# Designing a minibinder for shikimate kinase

The target is shikimate kinase from Chloroflexota: MMTERNIILTGFMGTGKSTIGQLVADRLGREFVDMDTLIEQREGRSIPQIFAESGEPYFRRLEASLCRELSAPRGLVIATGGGALVPEANLRAMEAGGLVICLDCQPAELWRRIGQSDNRPMLAEQDEGRFARLSNLLKQRGPAYARIPHHLDVTHLTPAQAAEQICVMVQKQEMG

The starting design is a 64-residue minibinder: MSEELLEAAQSSAFIEMFAYAPGRYKESEIKKLIRIALKRYGIEPTDEAVDEAYDYLYNYFKNN

Predicted structure:
Amino acid sequence: MMTERNIILTGFMGTGKSTIGQLVADRLGREFVDMDTLIEQREGRSIPQIFAESGEPYFRRLEASLCRELSAPRGLVIATGGGALVPEANLRAMEAGGLVICLDCQPAELWRRIGQSDNRPMLAEQDEGRFARLSNLLKQRGPAYARIPHHLDVTHLTPAQAAEQICVMVQKQEMG
Amino acid sequence: MSEELLEAAQSSAFIEMFAYAPGRYKESEIKKLIRIALKRYGIEPTDEAVDEAYDYLYNYFKNN
Repeated sequence: MMTERNIILTGFMGTGKSTIGQLVADRLGREFVDMDTLIEQREGRSIPQIFAESGEPYFRRLEASLCRELSAPRGLVIATGGGALVPEANLRAMEAGGLVICLDCQPAELWRRIGQSDNRPMLAEQDEGRFARLSNLLKQRGPAYARIPHHLDVTHLTPAQAAEQICVMVQKQEMG
Repeated sequence: MSEELLEAAQSSAFIEMFAYAPGRYKESEIKKLIRIALKRYGIEPTDEAVDEAYDYLYNYFKNN
């Protein structure tokens, strides 16, 4: 039986990976997996609790293990955490199972979206120091994201528009 | 805020922990997480240190 390749969405926090991923899965009739949600479910702890109680290296090991678990082509739509594919081994595992697409967003729009979270807006364009630190984290991840050959700029797209374009990108890769 | 505390609050571990927390947790709950993280980072988790880290991280992410 032919097994469909996975569709893996990655990118910095605030680019809409889970929302867009769910929409892509709905359009294609595929199962959606959010790696962060799955990690929390299996750990019985939220990701902030994991960071606080067990530290970042522990969390990164959970991410790496899950990337290897999901490395086979299963026709899934997978949303990763923002740091999940920074290690090259994690990226290669995801590529073995499917098409990896990095969602890009211009920094000013990204900071605006992060600051508009539903319950408590966290960020705004108020303090050069605040933007510099988030920009540094984004810059640190830039080389890892650059390893990904497929990108979609979502700066001016609604989640529905982004999902539609991803489906077009997937169709093109299947025809090629 | 001490240089040690500032360095901890600026770390990717604290930044990412806090980035996932708002909208899911109340301030008091976030401060409990900060206390645990400070202890792991080797910083005495006094009420003052927790409050300073919280204020730093909150302002890092918040539009006032």

All structures and binding effects described here are computed predictions, not measurements.

## Helix 2 and the neighbouring loop

What happens with glutamate in place of the binder's Tyr20 and isoleucine in place of Lys62? The mutant is predicted to destabilize the complex and has no reliable pose. Tyr20 normally hydrogen-bonds to the target's Asp36 and rests against Ile47, Pro48 and Phe51, while Lys62 only grazes the target. Glutamate probably suits neither the acidic partner nor the nonpolar patch, though either mutation could contribute.

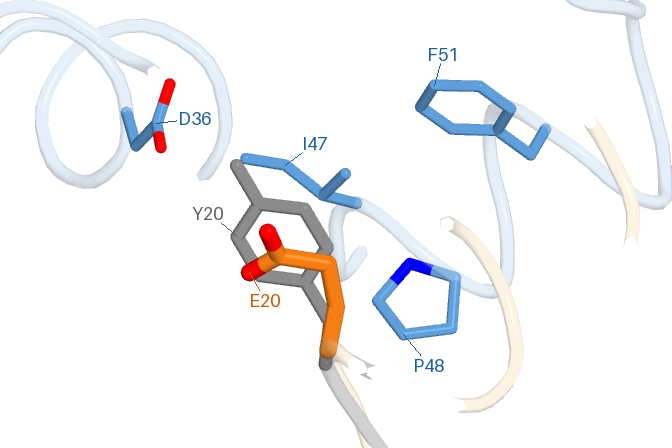
Glutamate (new, orange) in place of Tyr20 (old, gray), with target residues Asp36, Ile47, Pro48 and Phe51 in blue. Here and below, any dashes link polar atoms that lie close in one sampled model; a bond that most other predictions lack is treated as absent in the text.

How does tyrosine fare in place of Met17? It is predicted to destabilize the complex severely, leaving the pose uncertain. Methionine lies against the target's Pro48, Phe51 and Ala52, where its flexible chain may fit in a way that a rigid ring cannot.

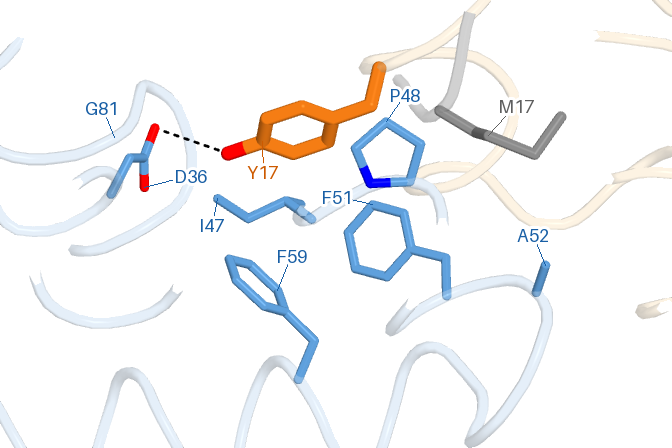
Tyrosine in place of Met17, with target residues including Pro48, Phe51 and Ala52.

What about serine in place of Pro22, in the loop after helix 2? This mutation is predicted to stabilize the complex greatly, and the mutant becomes the parent sequence. Neither residue makes a lasting contact with the target, so contacts offer no explanation. The pose shifts, perhaps because removing proline's ring frees the backbone.

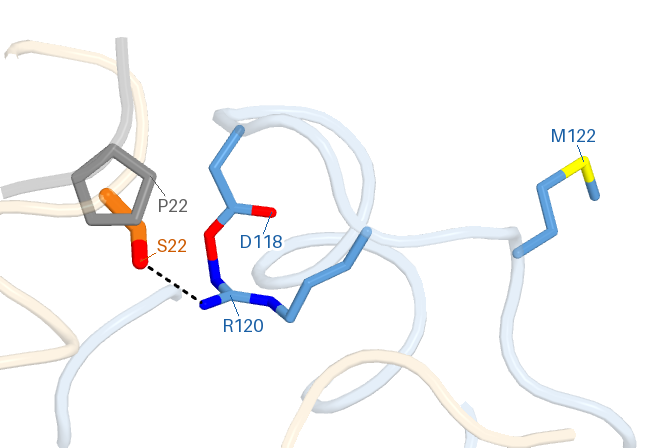
Serine in place of Pro22, with target residues Asp118, Arg120 and Met122.

What comes of glycine in place of Ala13, together with arginine in place of Tyr41? The pair is predicted to stabilize the complex, and both join the parent sequence. Alanine only brushes the target's Phe51 and Glu56, whereas glycine's backbone hydrogen-bonds to Glu56, possibly because it can approach more closely. Position 41 has no stable contact either way. The pose shifts and the binder's Tyr60 lets go of the target's Arg133, so the cause is hard to isolate.

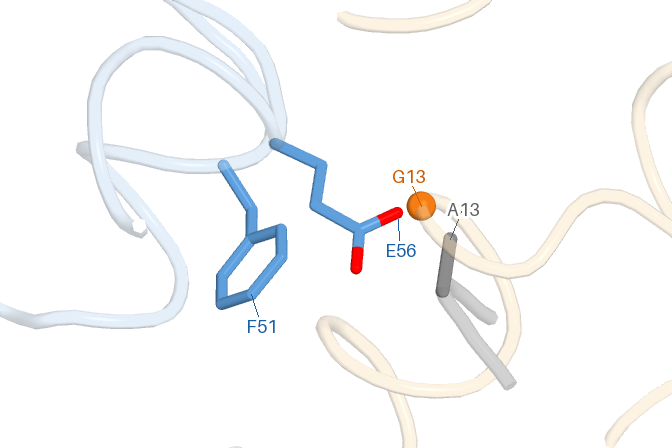
Glycine in place of Ala13, with target residues Phe51 and Glu56.

## Helices 3 and 4

Does arginine in place of Tyr58, on helix 4, make a difference? Predicted stability is essentially unchanged, and the parent sequence stands. Neither side chain consistently reaches the target in this pose.

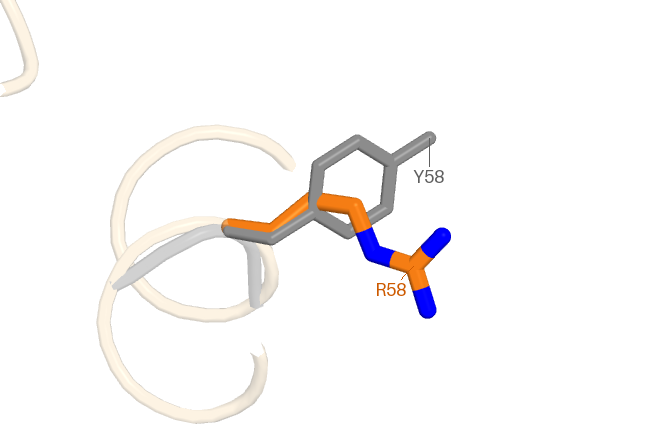
Arginine in place of Tyr58, with the old binder overlaid on the new pose and no target residue near enough to draw.

What follows from valine in place of Arg40 and histidine in place of Asn63? Together they are predicted to destabilize the complex. On helix 3, Arg40 hydrogen-bonds to the backbone of the target's Phe51 and Ala52 and leans on Ser54. Valine, short and unable to donate side-chain hydrogen bonds, just skims Ala52 and Glu53. Position 63 has no regular contact before or after, making the lost arginine the likelier cause.

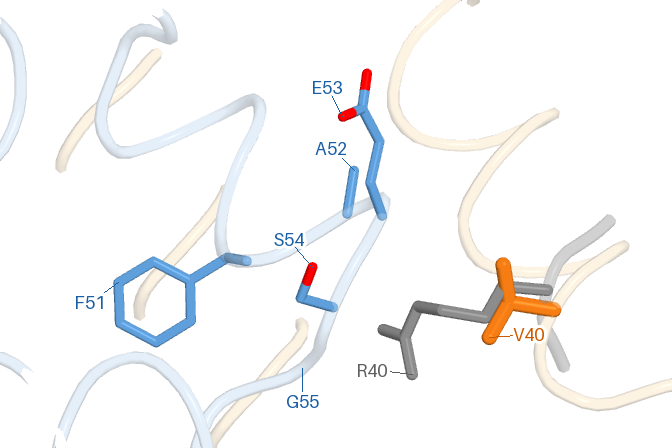
Valine in place of Arg40, with the target stretch from Phe51 to Gly55.

How does the interface respond to glutamate in place of Leu33? A large destabilization is predicted, with no dependable pose. Leucine sits against the target's Pro48, Gln49 and Ala52, and burying a charge on this largely nonpolar surface is probably costly.

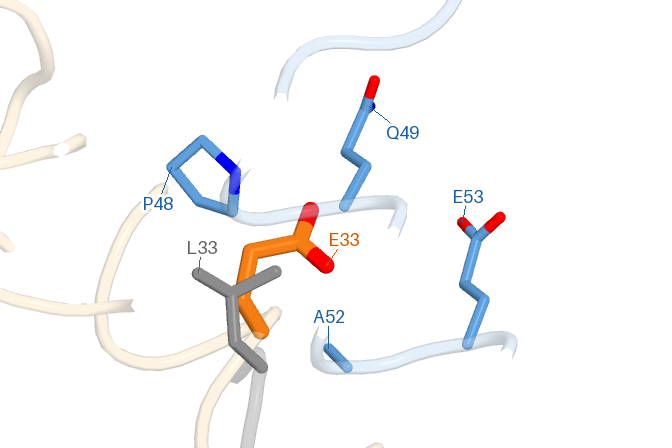
Glutamate in place of Leu33, with target residues Pro48, Gln49, Ala52 and Glu53.

What do arginine in place of Glu27 and tyrosine in place of Phe61 do? They leave predicted stability about level and are not kept. Position 27 forms no lasting contact with either charge. The pose shifts, and tyrosine gives up phenylalanine's contact with the target's Leu137, which suggests that contact is dispensable.

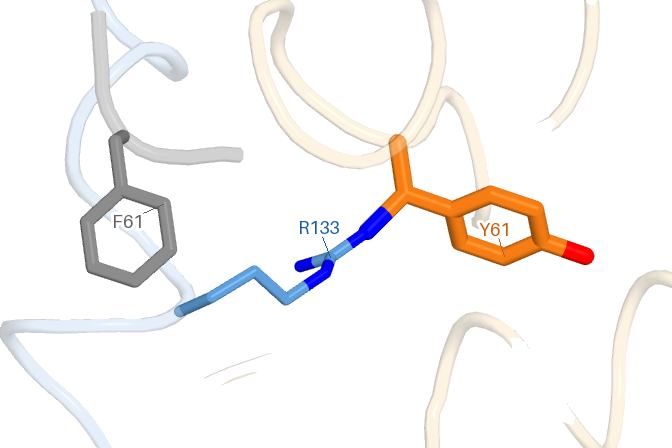
Tyrosine in place of Phe61, with target residue Arg133 and the old binder overlaid on the new pose.

## Around the target's Phe51 and Glu56

What is the effect of threonine in place of Gly13 and leucine in place of Ile36? This mutant is predicted to destabilize the complex. Threonine keeps the backbone hydrogen bond to the target's Glu56 and adds contact with Phe51, while the binder's Arg40 gains a bond to the target's Ser54 backbone. Leucine, however, loosens isoleucine's fit against Ala52 and Glu53. That looser fit or crowding at position 13 may outweigh the gains.

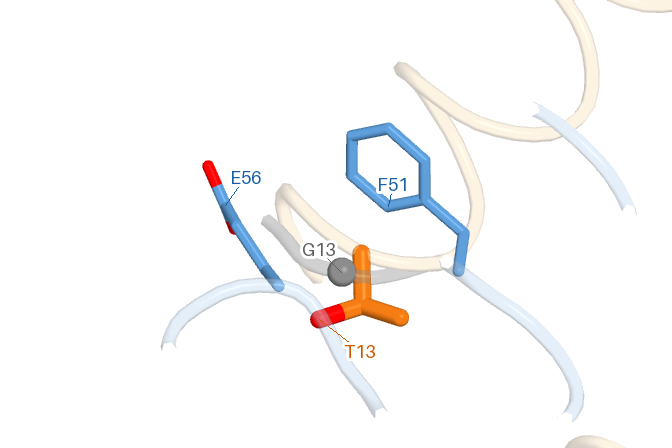
Threonine in place of Gly13, with target residues Phe51 and Glu56.

And methionine in place of Tyr20, with leucine in place of Ala21? These are predicted to destabilize the complex sharply, and no trustworthy pose emerges. Methionine lacks the ring and hydroxyl that tyrosine presents to the target's nonpolar patch and Asp36. Leucine may also be too bulky where alanine meets Pro48.

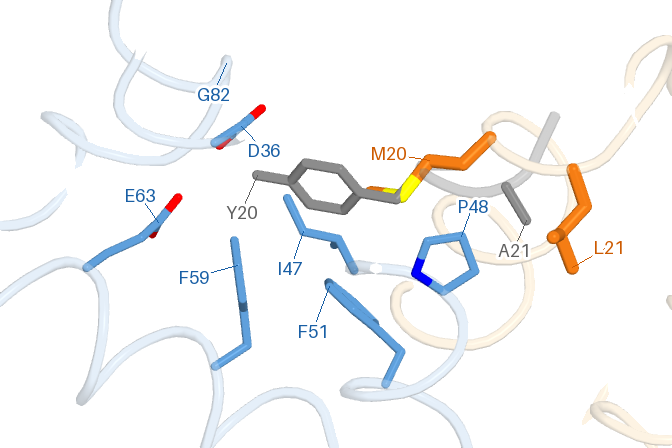
Methionine in place of Tyr20 and leucine in place of Ala21, with target residues including Asp36, Ile47, Pro48 and Phe51.

What about glycine in place of Arg40, alongside isoleucine in place of Lys62? The combination is predicted to destabilize the complex. Glycine gives up arginine's hydrogen bonds to the target's backbone and may weaken helix 3. The pose shifts, and isoleucine grazes the target's Arg130, where lysine had no stable contact. As with valine, losing Arg40 is a plausible but unproven cause.

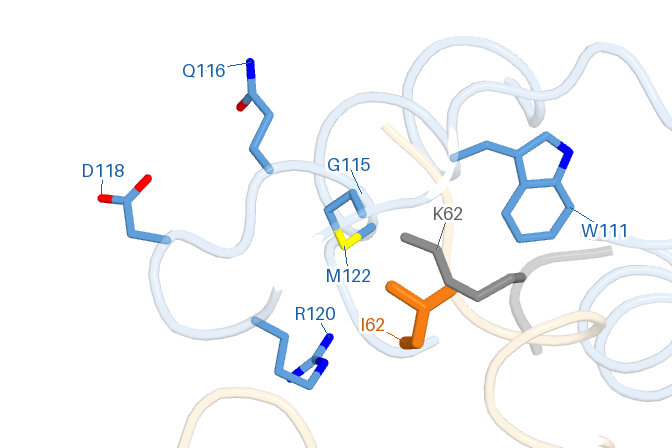
Isoleucine in place of Lys62, with target residues including Asp118, Arg120 and Met122.

How do glutamine in place of Ser12 and aspartate in place of Phe61 fare? They are predicted to stabilize the complex, and both enter the parent sequence. Serine's hydrogen bond to the target's Glu56 gives way to a longer side chain lying against Glu56 and Leu137. Aspartate leaves Leu137 and only brushes Arg120. The pose shifts, bringing the binder's Tyr56 against the target's Arg133. Glutamine may take over the covering of Leu137, but neither mutation can be credited alone.

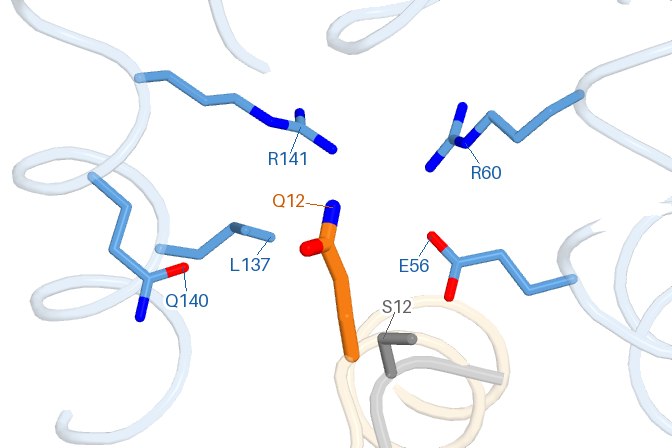
Glutamine in place of Ser12, with target residues including Glu56 and Leu137.

What happens with methionine in place of Glu16 and leucine in place of Arg24? The prediction is a strongly destabilized complex. Methionine keeps glutamate's contacts with the target's Phe51 and Leu137 and removes a like charge near Glu56, but forfeits the salt bridges to Arg60 and Arg141. Leucine trades arginine's salt bridge to the target's Glu40 for contact with Pro48, and the binder's Tyr20 stops pressing on Asp36. Nonpolar contact appears a poor substitute for these charge pairs.

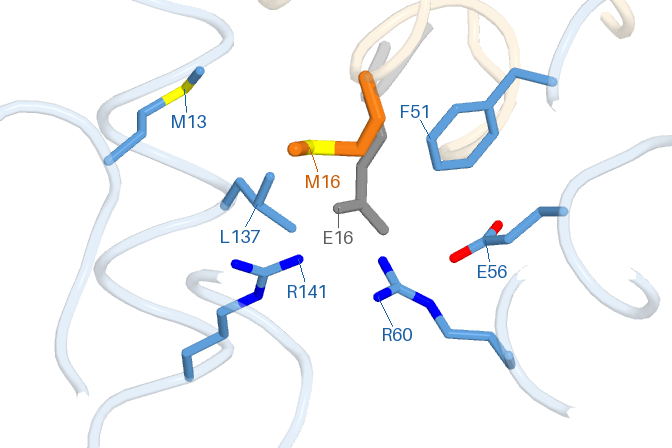
Methionine in place of Glu16, with target residues including Phe51, Glu56, Arg60 and Arg141.

## The binder's tail and the interface flanks

Does methionine in place of Asn64 change anything? It is predicted to be roughly neutral and is left out. Neither residue at the binder's tip settles against the target.

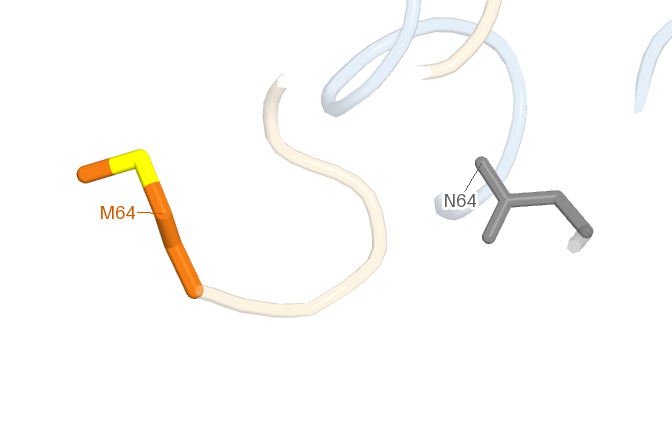
Methionine in place of Asn64, with the old binder overlaid on the new pose and no target residue within drawing range.

What about lysine in place of Tyr58? Predicted stability hardly moves, so tyrosine stays. In the current pose, Tyr58 hydrogen-bonds to the target's Arg120 and lies against Arg120 and Arg130, whereas lysine merely skims Arg130. These contacts seem to contribute little.

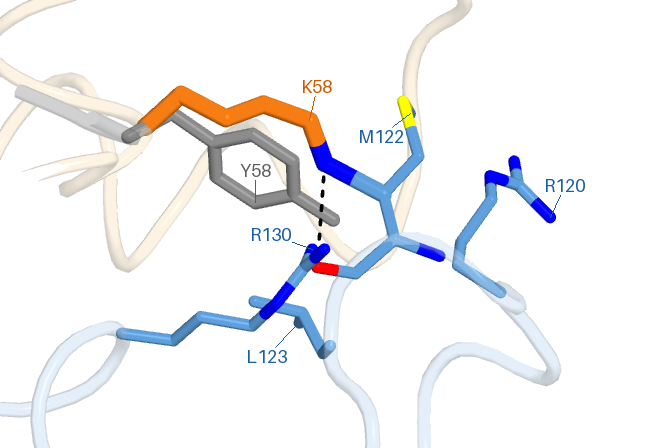
Lysine in place of Tyr58, with target residues including Arg120 and Arg130.

How do arginine in place of Ser22 and threonine in place of Leu33 play out? They are predicted to destabilize the complex greatly, and the binder adopts a different pose. Serine only grazes the target's Asp118 and Arg130, but arginine lies against Arg133, bringing positive charges together. Threonine retains leucine's contacts with Pro48 and Gln49 but loses Ala52. Repulsion and poorer nonpolar coverage could both contribute.

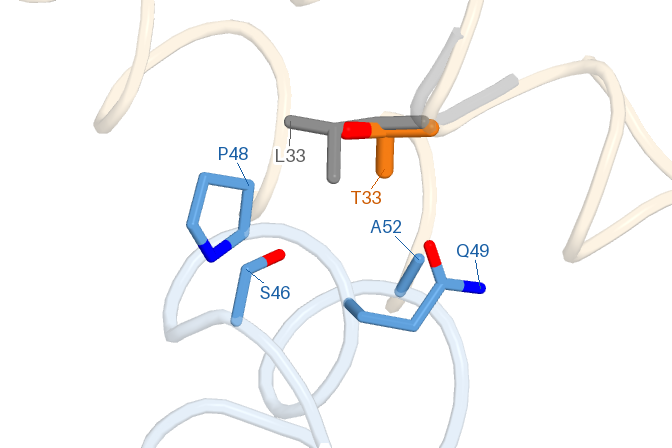
Threonine in place of Leu33, with target residues Ser46, Pro48, Gln49 and Ala52 and the old binder overlaid on the new pose.

What results from proline in place of Ala37 and tyrosine in place of Asn59? The pair is predicted to destabilize the complex severely. Proline still touches the target's Ala52, but the binder's Arg40 loses its hold on Phe51 and Ser54, perhaps because proline distorts helix 3. Asparagine only brushes the target's Gly129 and Arg133, while tyrosine hydrogen-bonds to Arg120 and meets Gln126. The binder's Glu27 and Tyr54 also engage Arg120, although Lys31 brings a like charge close. These new contacts evidently do not compensate.

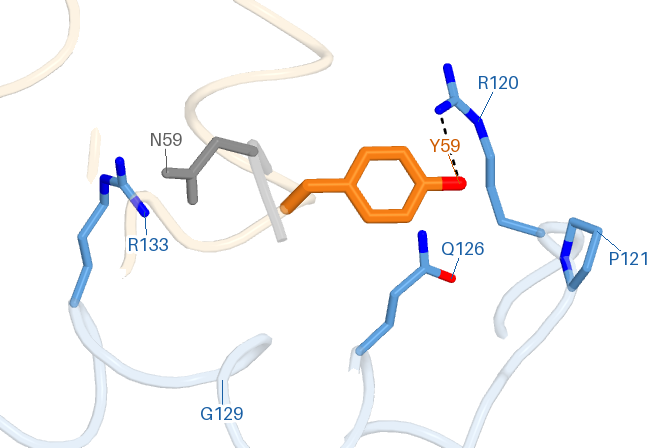
Tyrosine in place of Asn59, with target residues including Arg120, Gln126, Gly129 and Arg133.

## What the target asks of a binder

The best design carries Gln12, Gly13, Ser22, Arg41 and Asp61. It is predicted to form a far more stable complex than the starting design, with a confidently modelled interface.

Its sequence is: MSEELLEAAQSQGFIEMFAYASGRYKESEIKKLIRIALKRRGIEPTDEAVDEAYDYLYNYDKNN

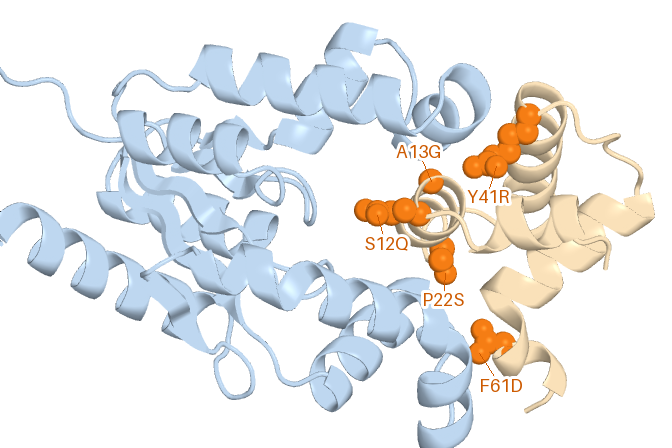
The final complex, with the target pale blue, the binder pale orange and side chains that differ from the start as orange spheres.

The predictions favor a close nonpolar fit over the target's Pro48, Phe51 and Ala52. The binder's Met17 and Leu33 have the clearest support, from single mutations, and Tyr20, Ala21, Ile36 and Ala37 complete the patch.

Paired mutations suggest that polar partners matter around it: the binder's Tyr20 with the target's Asp36, Glu16 with Arg60 and Arg141, Arg24 with Glu40, and Arg40 with the backbone of Phe51 and Ala52. Serine is favored over proline at binder position 22, and more tentatively so are glutamine at 12 and glycine at 13. Positions 58 and 64 appear tolerant.

The predictions argue against a bulky ring at 17, an acidic residue at 33 and nonpolar replacements for the salt bridges. Proline within helix 3 and positive charge facing the target's Arg133 also look risky.